Designing a minibinder against CutA, mutation by mutation

A tryptophan, the only one in the site, sits on a strand alongside a tyrosine and several glutamates. From there the site runs across a loop carrying histidine, proline and tyrosine to two helices that offer both hydrophobic and charged side chains. The target is the divalent-cation tolerance protein CutA from Lacipirellulaceae, and the binder is an 86-residue helical miniprotein.

Target sequence: MLLEVTTTTGDRAIAERIAAELVDKRLAACVQITGPATSSYHWDGAIEITEEWLCTAKSSDDHWGAIQEVVSRLHPYDVPELIATEIVRVSDAYGAWLRRELASVEG

Starting binder: GRRERIRAAFIEGGKELDQLEAELKADPSKKNRKRIRKIALRIIGALVNEADDPEFKDLFKETQRKVRKILRLIPKAAAAEAAANQ

The predicted pose of the binder on its target:
Amino acid sequence: MLLEVTTTTGDRAIAERIAAELVDKRLAACVQITGPATSSYHWDGAIEITEEWLCTAKSSDDHWGAIQEVVSRLHPYDVPELIATEIVRVSDAYGAWLRRELASVEG
Amino acid sequence: GRRERIRAAFIEGGKELDQLEAELKADPSKKNRKRIRKIALRIIGALVNEADDPEFKDLFKETQRKVRKILRLIPKAAAAEAAANQ
């Protein structure tokens, strides 16, 4: 099952390091870094606004455990945003490429 | 050489994080929380490329521990930790 995995961080260098690690270890076929994004949320009776960078990785459920390990090791937050959505449709050529890149690591 | 400079950067970064934690506890205002969050993340961001180096990985984990400690006092990280403890 192909997944699109998203994590966010408040520092671009951290996002870049996570992206590099996921691609280097073939845990993602590619990772897109987007930002700055504005994060808004309730805290202590007020709306807080911060800037963050998103890592969006094209991967598969076989790598989900290893992706969690990489994020836990590198991410500065105790409980970082780390979510996956199923890629329910992908073009044949792109899907084949994704699967080849994710299968290139022996073991 | 280069490795000595990296080690010094970890030590100096750790001292800065300890100072930032103390400053945040003394003045938890919204302005100070935003300032300290950005600085703390910049410090660990400058060191993250050494996270897997056998010489520096334990120093990186300690840096990470200190940053997480600061972020527990700031809305996004603290809210996530509160939810995780339910």

All structures here are predicted, and every verdict on binding is calculated from them rather than measured. Each variant is built on the baseline, the best design so far, and compared with it. Mutations are always in the binder, and target residues are marked as such.

1. The loop mutation p.Ala51Tyr is predicted to be tolerated. Ala51 only grazes target Leu74, whereas the tyrosine lies against target Arg17, Glu21 and Leu74 and hydrogen-bonds to Glu21. Meanwhile, binder Asp52 loses its salt bridge to target Arg73 and binder Arg68 loses a hydrogen bond, so gains and losses may cancel. The baseline stays.

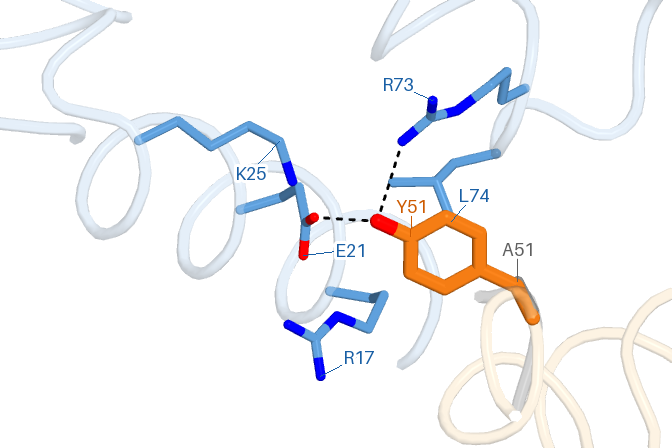
Position 51 in p.Ala51Tyr, with the old side chain gray, the new one orange, and target residues including Arg17, Glu21 and Leu74 blue. Each close-up shows one of several predicted models, with close polar atoms joined by dashes; the text goes by what most predictions agree on, which may be fewer bonds.

2. Together, p.Phe60Ile, p.Arg72Gln and p.Lys76Glu are predicted to be severely damaging. The variant cannot be placed reliably on the target. In the baseline, Phe60 brushes target Arg73 and Leu74, while Arg72 and Lys76 form salt bridges with target Asp78 and Glu52. Removing two positive charges that face acids is a plausible cause, but no mutation is isolated.

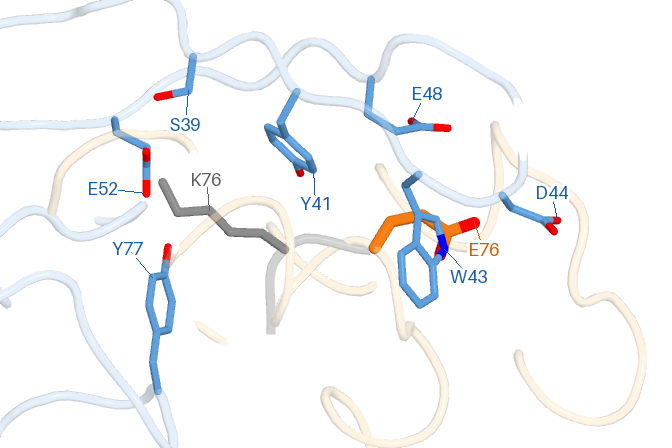
The p.Lys76Glu mutation, overlaid on the baseline pose, near target Tyr41, Glu52 and Tyr77.

3. On its own, p.Val48Ala is predicted to be damaging. Val48, in a binder loop, rests on target Ile14 and Arg17, and with alanine there the model finds no dependable binding position. This patch of target helix probably needs more hydrophobic bulk than a methyl group supplies.

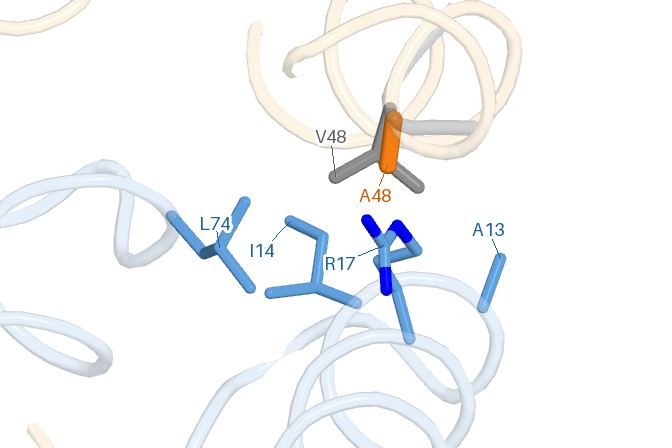
The p.Val48Ala mutation beside target Ile14 and Arg17.

4. Combining p.Lys34Ala, p.Val48Ala and p.Phe60Asp gives a variant predicted to be heavily damaging. Again the docking is uncertain. Lys34 and Phe60 make only glancing contacts in the baseline, so the interface says little about why this is worse than Ala48 alone. An aspartate replacing a large hydrophobic residue in helix 3 might unsettle the binder's fold.

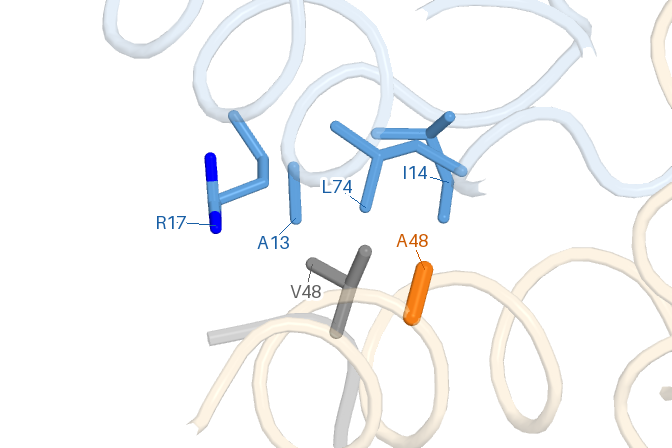
The p.Val48Ala mutation, superimposed on the baseline pose, with target Ile14, Arg17 and Leu74.

5. The pair p.Asn49His and p.Arg72Tyr is predicted to be tolerated. Histidine, like asparagine, just reaches target Arg17. Tyr72 gives up the salt bridge to target Asp78 and finds no lasting replacement, which suggests that this ion pair is dispensable here.

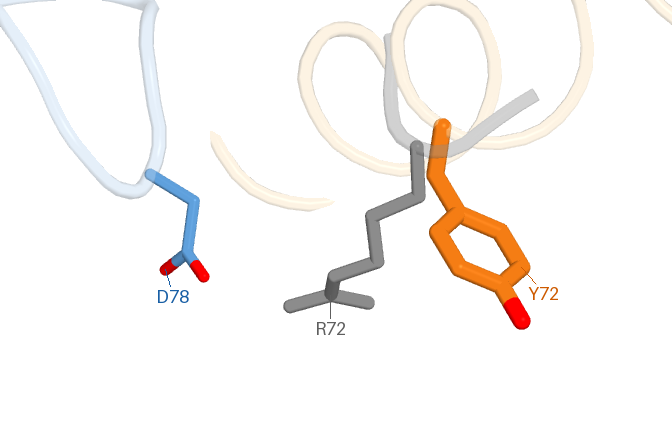
The p.Arg72Tyr mutation and target Asp78.

6. In helix 2, p.Gly45Val is predicted to be damaging. Gly45 skims target Asp11, Ala13 and Ile14, and the valine variant has no trustworthy bound arrangement. Glycine probably lets the helix approach closely where a branched side chain has no room.

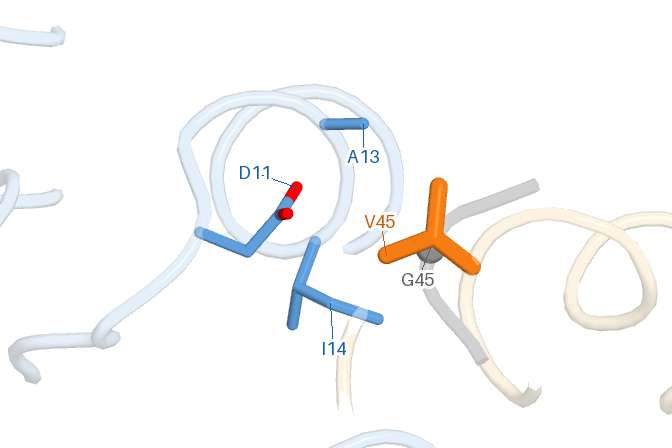
The p.Gly45Val mutation facing target Asp11, Ala13 and Ile14.

7. With p.Leu41Asn and p.Pro75Tyr, the change is predicted to be tolerated. Leu41 in helix 2 touches target Gly10 and Pro76, but the shorter asparagine keeps only Gly10. Tyr75 retains the proline's contacts with target Tyr41, Trp43 and Glu48 and adds a hydrogen bond to Tyr41, perhaps offsetting that loss. Neither is kept.

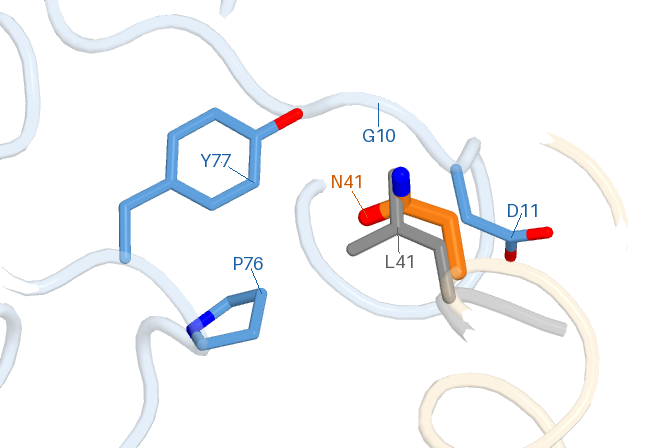
The p.Leu41Asn mutation near target Gly10 and Pro76.

8. The set p.Leu41Gln, p.Val48Ile and p.Glu50Tyr is predicted to be advantageous. Glutamine preserves the leucine's contacts with target Gly10 and Pro76 and adds a hydrogen bond to the Gly10 backbone. Ile48 still leans on target Arg17, while position 50 has no stable contact before or after. Binder Lys76 gains a salt bridge to target Glu81, though two hydrogen bonds to target Tyr77 go. Glutamine's reach and polar tip may help, but the credit belongs to the set. All three enter the baseline.

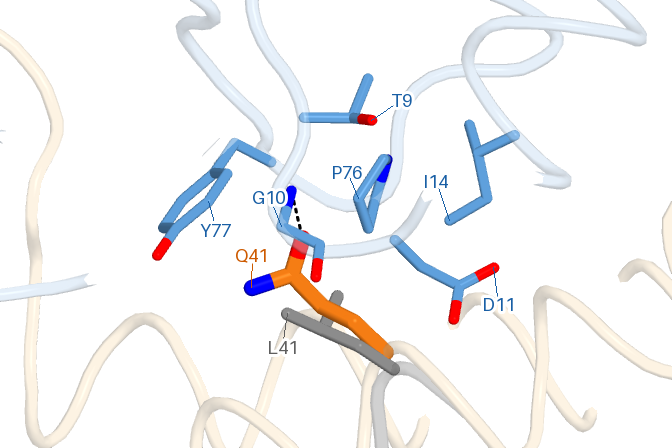
The p.Leu41Gln mutation among target Gly10, Ile14 and Pro76.

9. Introducing p.Asn49Glu with p.Leu71Trp is predicted to be strongly damaging. Position 49 loses its faint contact with target Arg17. Leu71 in helix 3 covers target Pro76 and Tyr77, whereas tryptophan touches only Tyr77. Contacts shift elsewhere too, with binder Gln41 moving from target Pro76 to Tyr77. The bulky ring may disturb how both helices sit, although the glutamate could contribute.

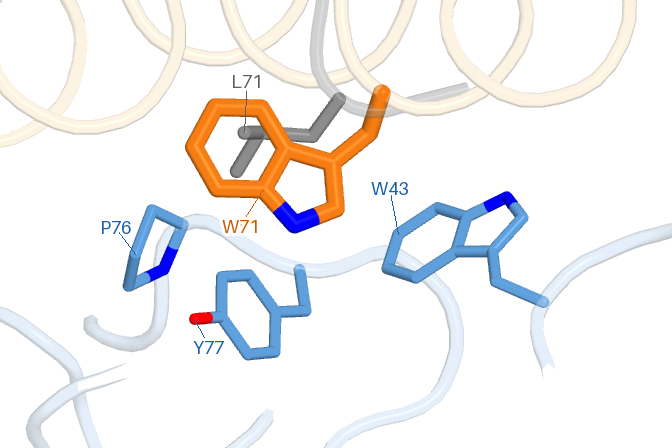
The p.Leu71Trp mutation with target Trp43, Pro76 and Tyr77.

10. For p.Gln19Phe plus p.Arg35Met, the predicted effect is neutral. These positions, in helices 1 and 2, make no persistent contact with the target in either form, which likely explains why such different chemistry is tolerated.

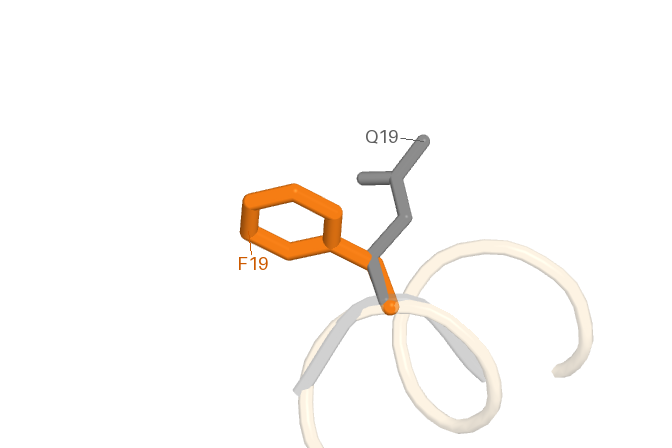
The p.Gln19Phe mutation, with no target residue near enough to draw.

11. Paired, p.Ile44Tyr and p.Ala51Tyr are predicted to be highly advantageous. In this baseline Ile44 only brushes target Ile14. Tyr44 extends from helix 2 across target Ile14, Leu74, His75 and Pro76 and hydrogen-bonds to the Leu74 backbone. Tyr51 again covers target Arg17 and Leu74 and bonds to Glu21. Binder Asn49 gains a hydrogen bond to target Arg17, while binder Asp52 loses two salt bridges but escapes the like charge of target Glu21. Since Tyr51 was neutral in variant 1, Tyr44 or cooperation between the two probably drives the gain. Both are carried forward.

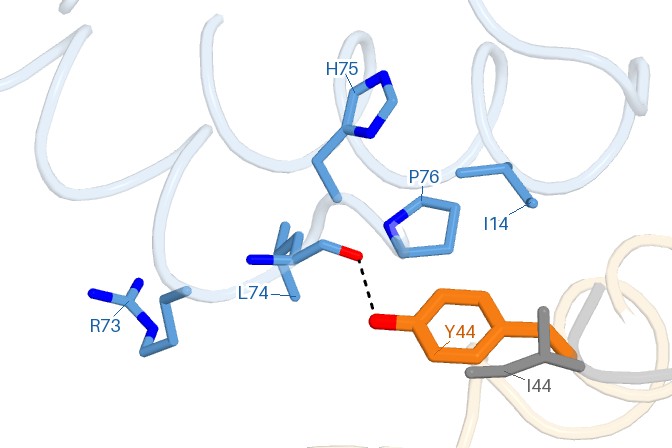
The p.Ile44Tyr mutation against target Ile14, Leu74, His75 and Pro76.

12. The combination of p.Tyr44Ile, p.Tyr51Ala and p.Lys76Glu is predicted to be very damaging. Both reverted positions fall back to marginal contacts, losing the tyrosines' packing and hydrogen bonds. Glu76 still touches target Tyr41 and Tyr77, but now sets a negative charge beside target Glu52, where lysine made a salt bridge. Undoing the previous gain could account for the result, so the charge reversal's own cost is unclear.

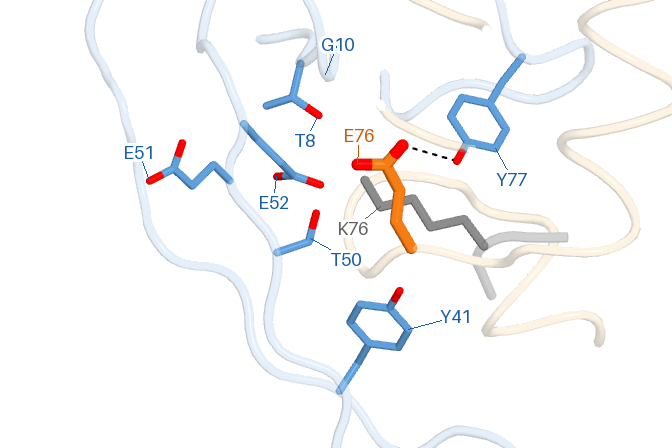
The p.Lys76Glu mutation near target Tyr41, Glu52 and Tyr77.

13. Two loop mutations, p.Lys31Ala and p.Asn49Asp, are predicted to be tolerated. Position 31 stays clear of the target. Asp49 turns the hydrogen bond with target Arg17 into a salt bridge without evident benefit, perhaps because water competes for the charges. The baseline is unchanged.

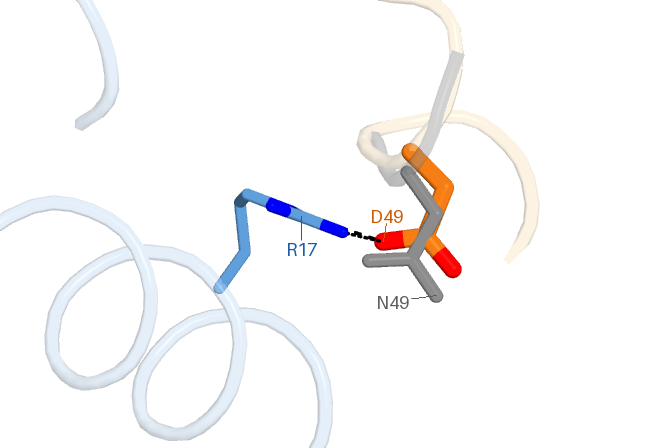
The p.Asn49Asp mutation and target Arg17.

14. Taken together, p.Tyr51Val, p.Arg68Tyr and p.Arg72Gln are predicted to be damaging. Valine keeps target Leu74 but loses Arg17 and the bond to Glu21. Arg68 hydrogen-bonds to the backbone of target Ser72 and His75, and tyrosine holds only the His75 bond. Gln72 trades the salt bridge with target Asp78 for a passing touch. As variant 5 tolerates losing that bridge, positions 51 and 68 are the likelier causes.

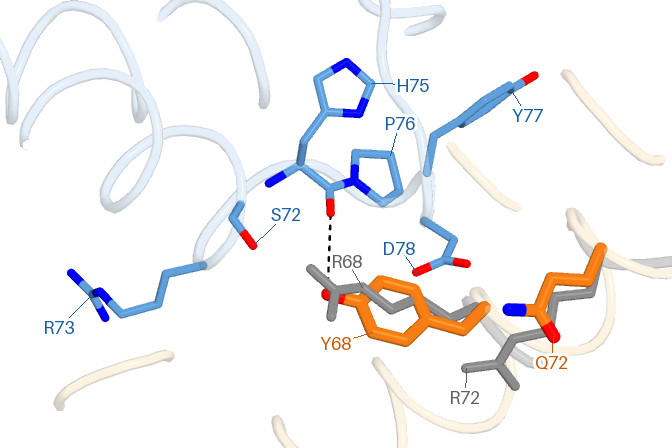
The p.Arg68Tyr and p.Arg72Gln mutations along target Ser72, His75, Pro76 and Asp78.

15. Alone, p.Arg42Lys is predicted to be tolerated. Either side chain reaches from helix 2 just far enough to graze target Asp11, and the positive charge is conserved, so little changes.

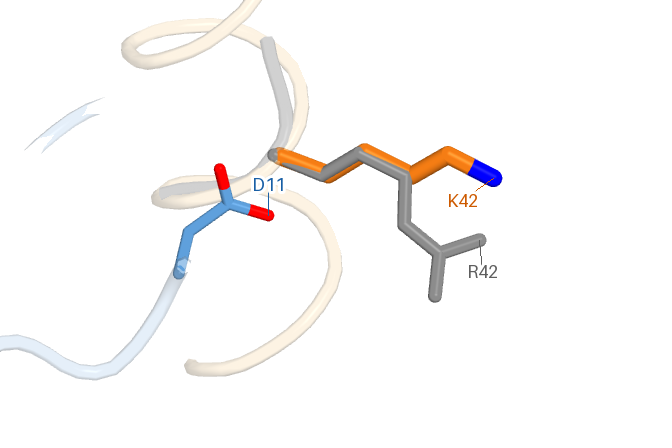
The p.Arg42Lys mutation near target Asp11.

16. Joining p.Arg42Lys to p.Asn49Asp is also predicted to be neutral. Lys42 stays peripheral, Asp49 again pairs with target Arg17, and binder Lys30 picks up a contact with target Glu48. As in variant 13, the extra salt bridge brings no predicted gain.

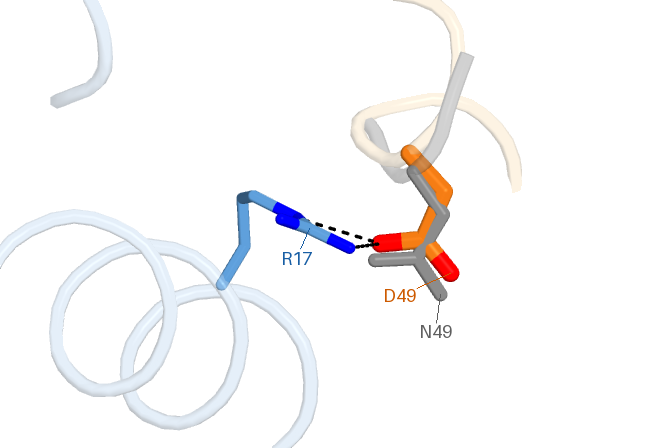
The p.Asn49Asp mutation opposite target Arg17.

17. With p.Lys31Ala and p.Arg42Lys, predicted binding is about the same. Position 31 remains out of contact and position 42 still skims target Asp11. Binder Asn49 loses its hydrogen bond to target Arg17, which suggests that this bond carries little weight.

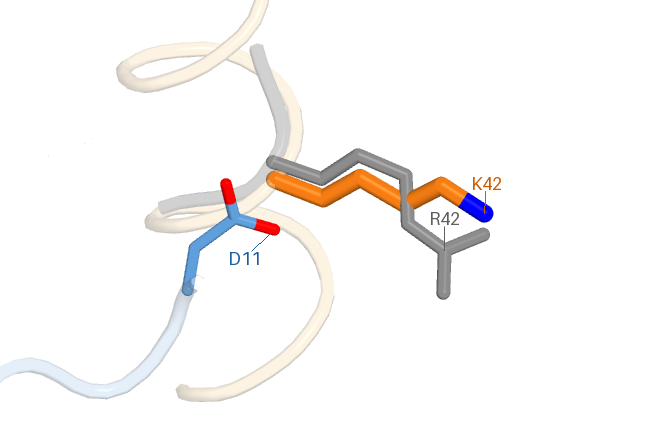
The p.Arg42Lys mutation beside target Asp11.

18. The single mutation p.Lys34Pro is predicted to be advantageous. Lys34 makes only light contact with target Glu48 and Ile49, whereas proline settles against Glu48. Binder Arg37 also packs against target Glu48 and regains its hydrogen bond to Tyr77, and binder Gln41 reaches target Ile14. Proline often suits the first turn of a helix, and it may steady the start of helix 2 against the target strand. It joins the baseline.

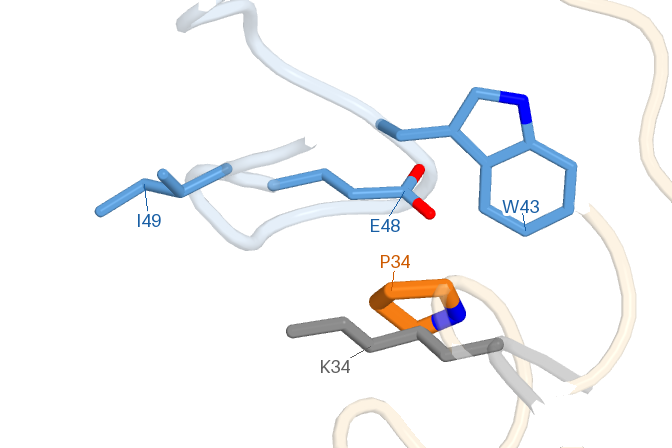
The p.Lys34Pro mutation with target Trp43, Glu48 and Ile49.

19. The trio p.Lys38Phe, p.Tyr44Phe and p.Ile48Gln is predicted to be sharply damaging. Phe38 loses the lysine's slight contact with target Glu51. Phe44 keeps the tyrosine's packing partners but lacks the hydroxyl that bonds to the target Leu74 backbone. Gln48 takes over that bond and still touches target Ile14 and Arg17, though it puts an amide on a patch previously covered by hydrocarbon. Binder Pro34 and Arg37 also stop packing on target Glu48. The lost hydroxyl and the polar residue at 48 are both plausible causes, but cannot be separated.

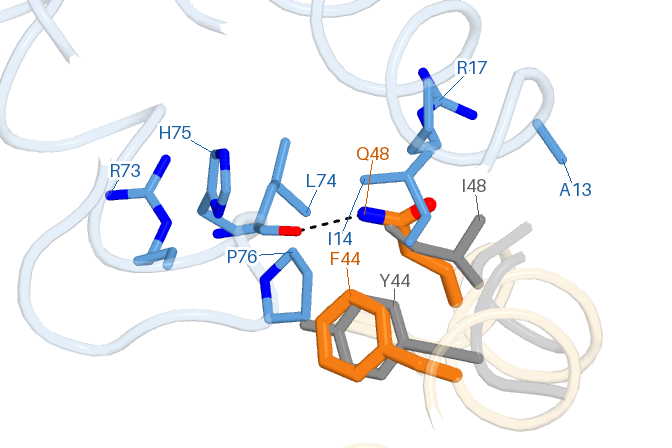
The p.Tyr44Phe and p.Ile48Gln mutations around target Ile14, Arg17, Leu74 and Pro76.

The best design overall is variant 18, carrying p.Lys34Pro, p.Leu41Gln, p.Ile44Tyr, p.Val48Ile, p.Glu50Tyr and p.Ala51Tyr. Its interface is modelled with confidence, and it is predicted to bind far better than the starting design.

Final binder: GRRERIRAAFIEGGKELDQLEAELKADPSKKNRPRIRKIAQRIYGALINYYDDPEFKDLFKETQRKVRKILRLIPKAAAAEAAANQ

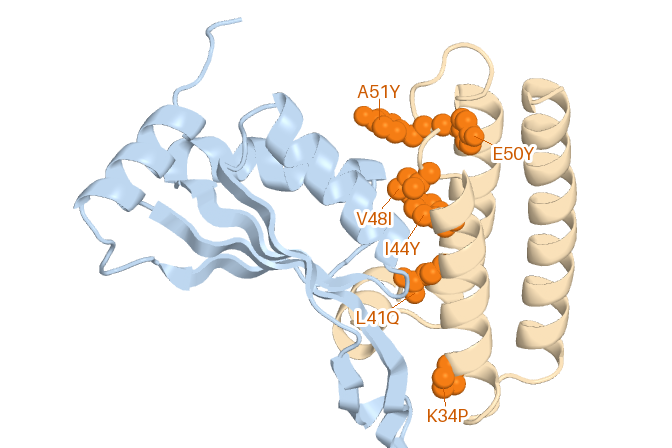
The final complex, with the target pale blue, the binder pale orange, and side chains that differ from the start as orange spheres.

So what does this target want? The predictions favor broad coverage of target Ile14, Arg17 and Leu74 through Pro76, anchored by hydrogen bonds. On the binder, that means tyrosines at 44 and 51, each supplying a ring and a hydroxyl, an aliphatic residue such as isoleucine at 48, and glutamine at 41 reaching the target Gly10 backbone. In helix 3, the favored design keeps Arg68 for backbone hydrogen bonds and Leu71 against target Pro76 and Tyr77. Toward the acidic strands it has Pro34 and Arg37 at target Glu48, and Lys76 at target Glu52. Of these choices, only the proline is shown to help by itself.

The predictions argue most directly against shrinking binder position 48 to alanine or replacing Gly45 with valine. Replacing Phe60, or introducing Trp71, Glu76 or Phe44 with Gln48, is also suspect, though each appears only in combinations. Peripheral salt bridges from positions 49 and 72 seem to matter little, so the predictions favor close fit at the center of the site over extra charge pairs at its edge.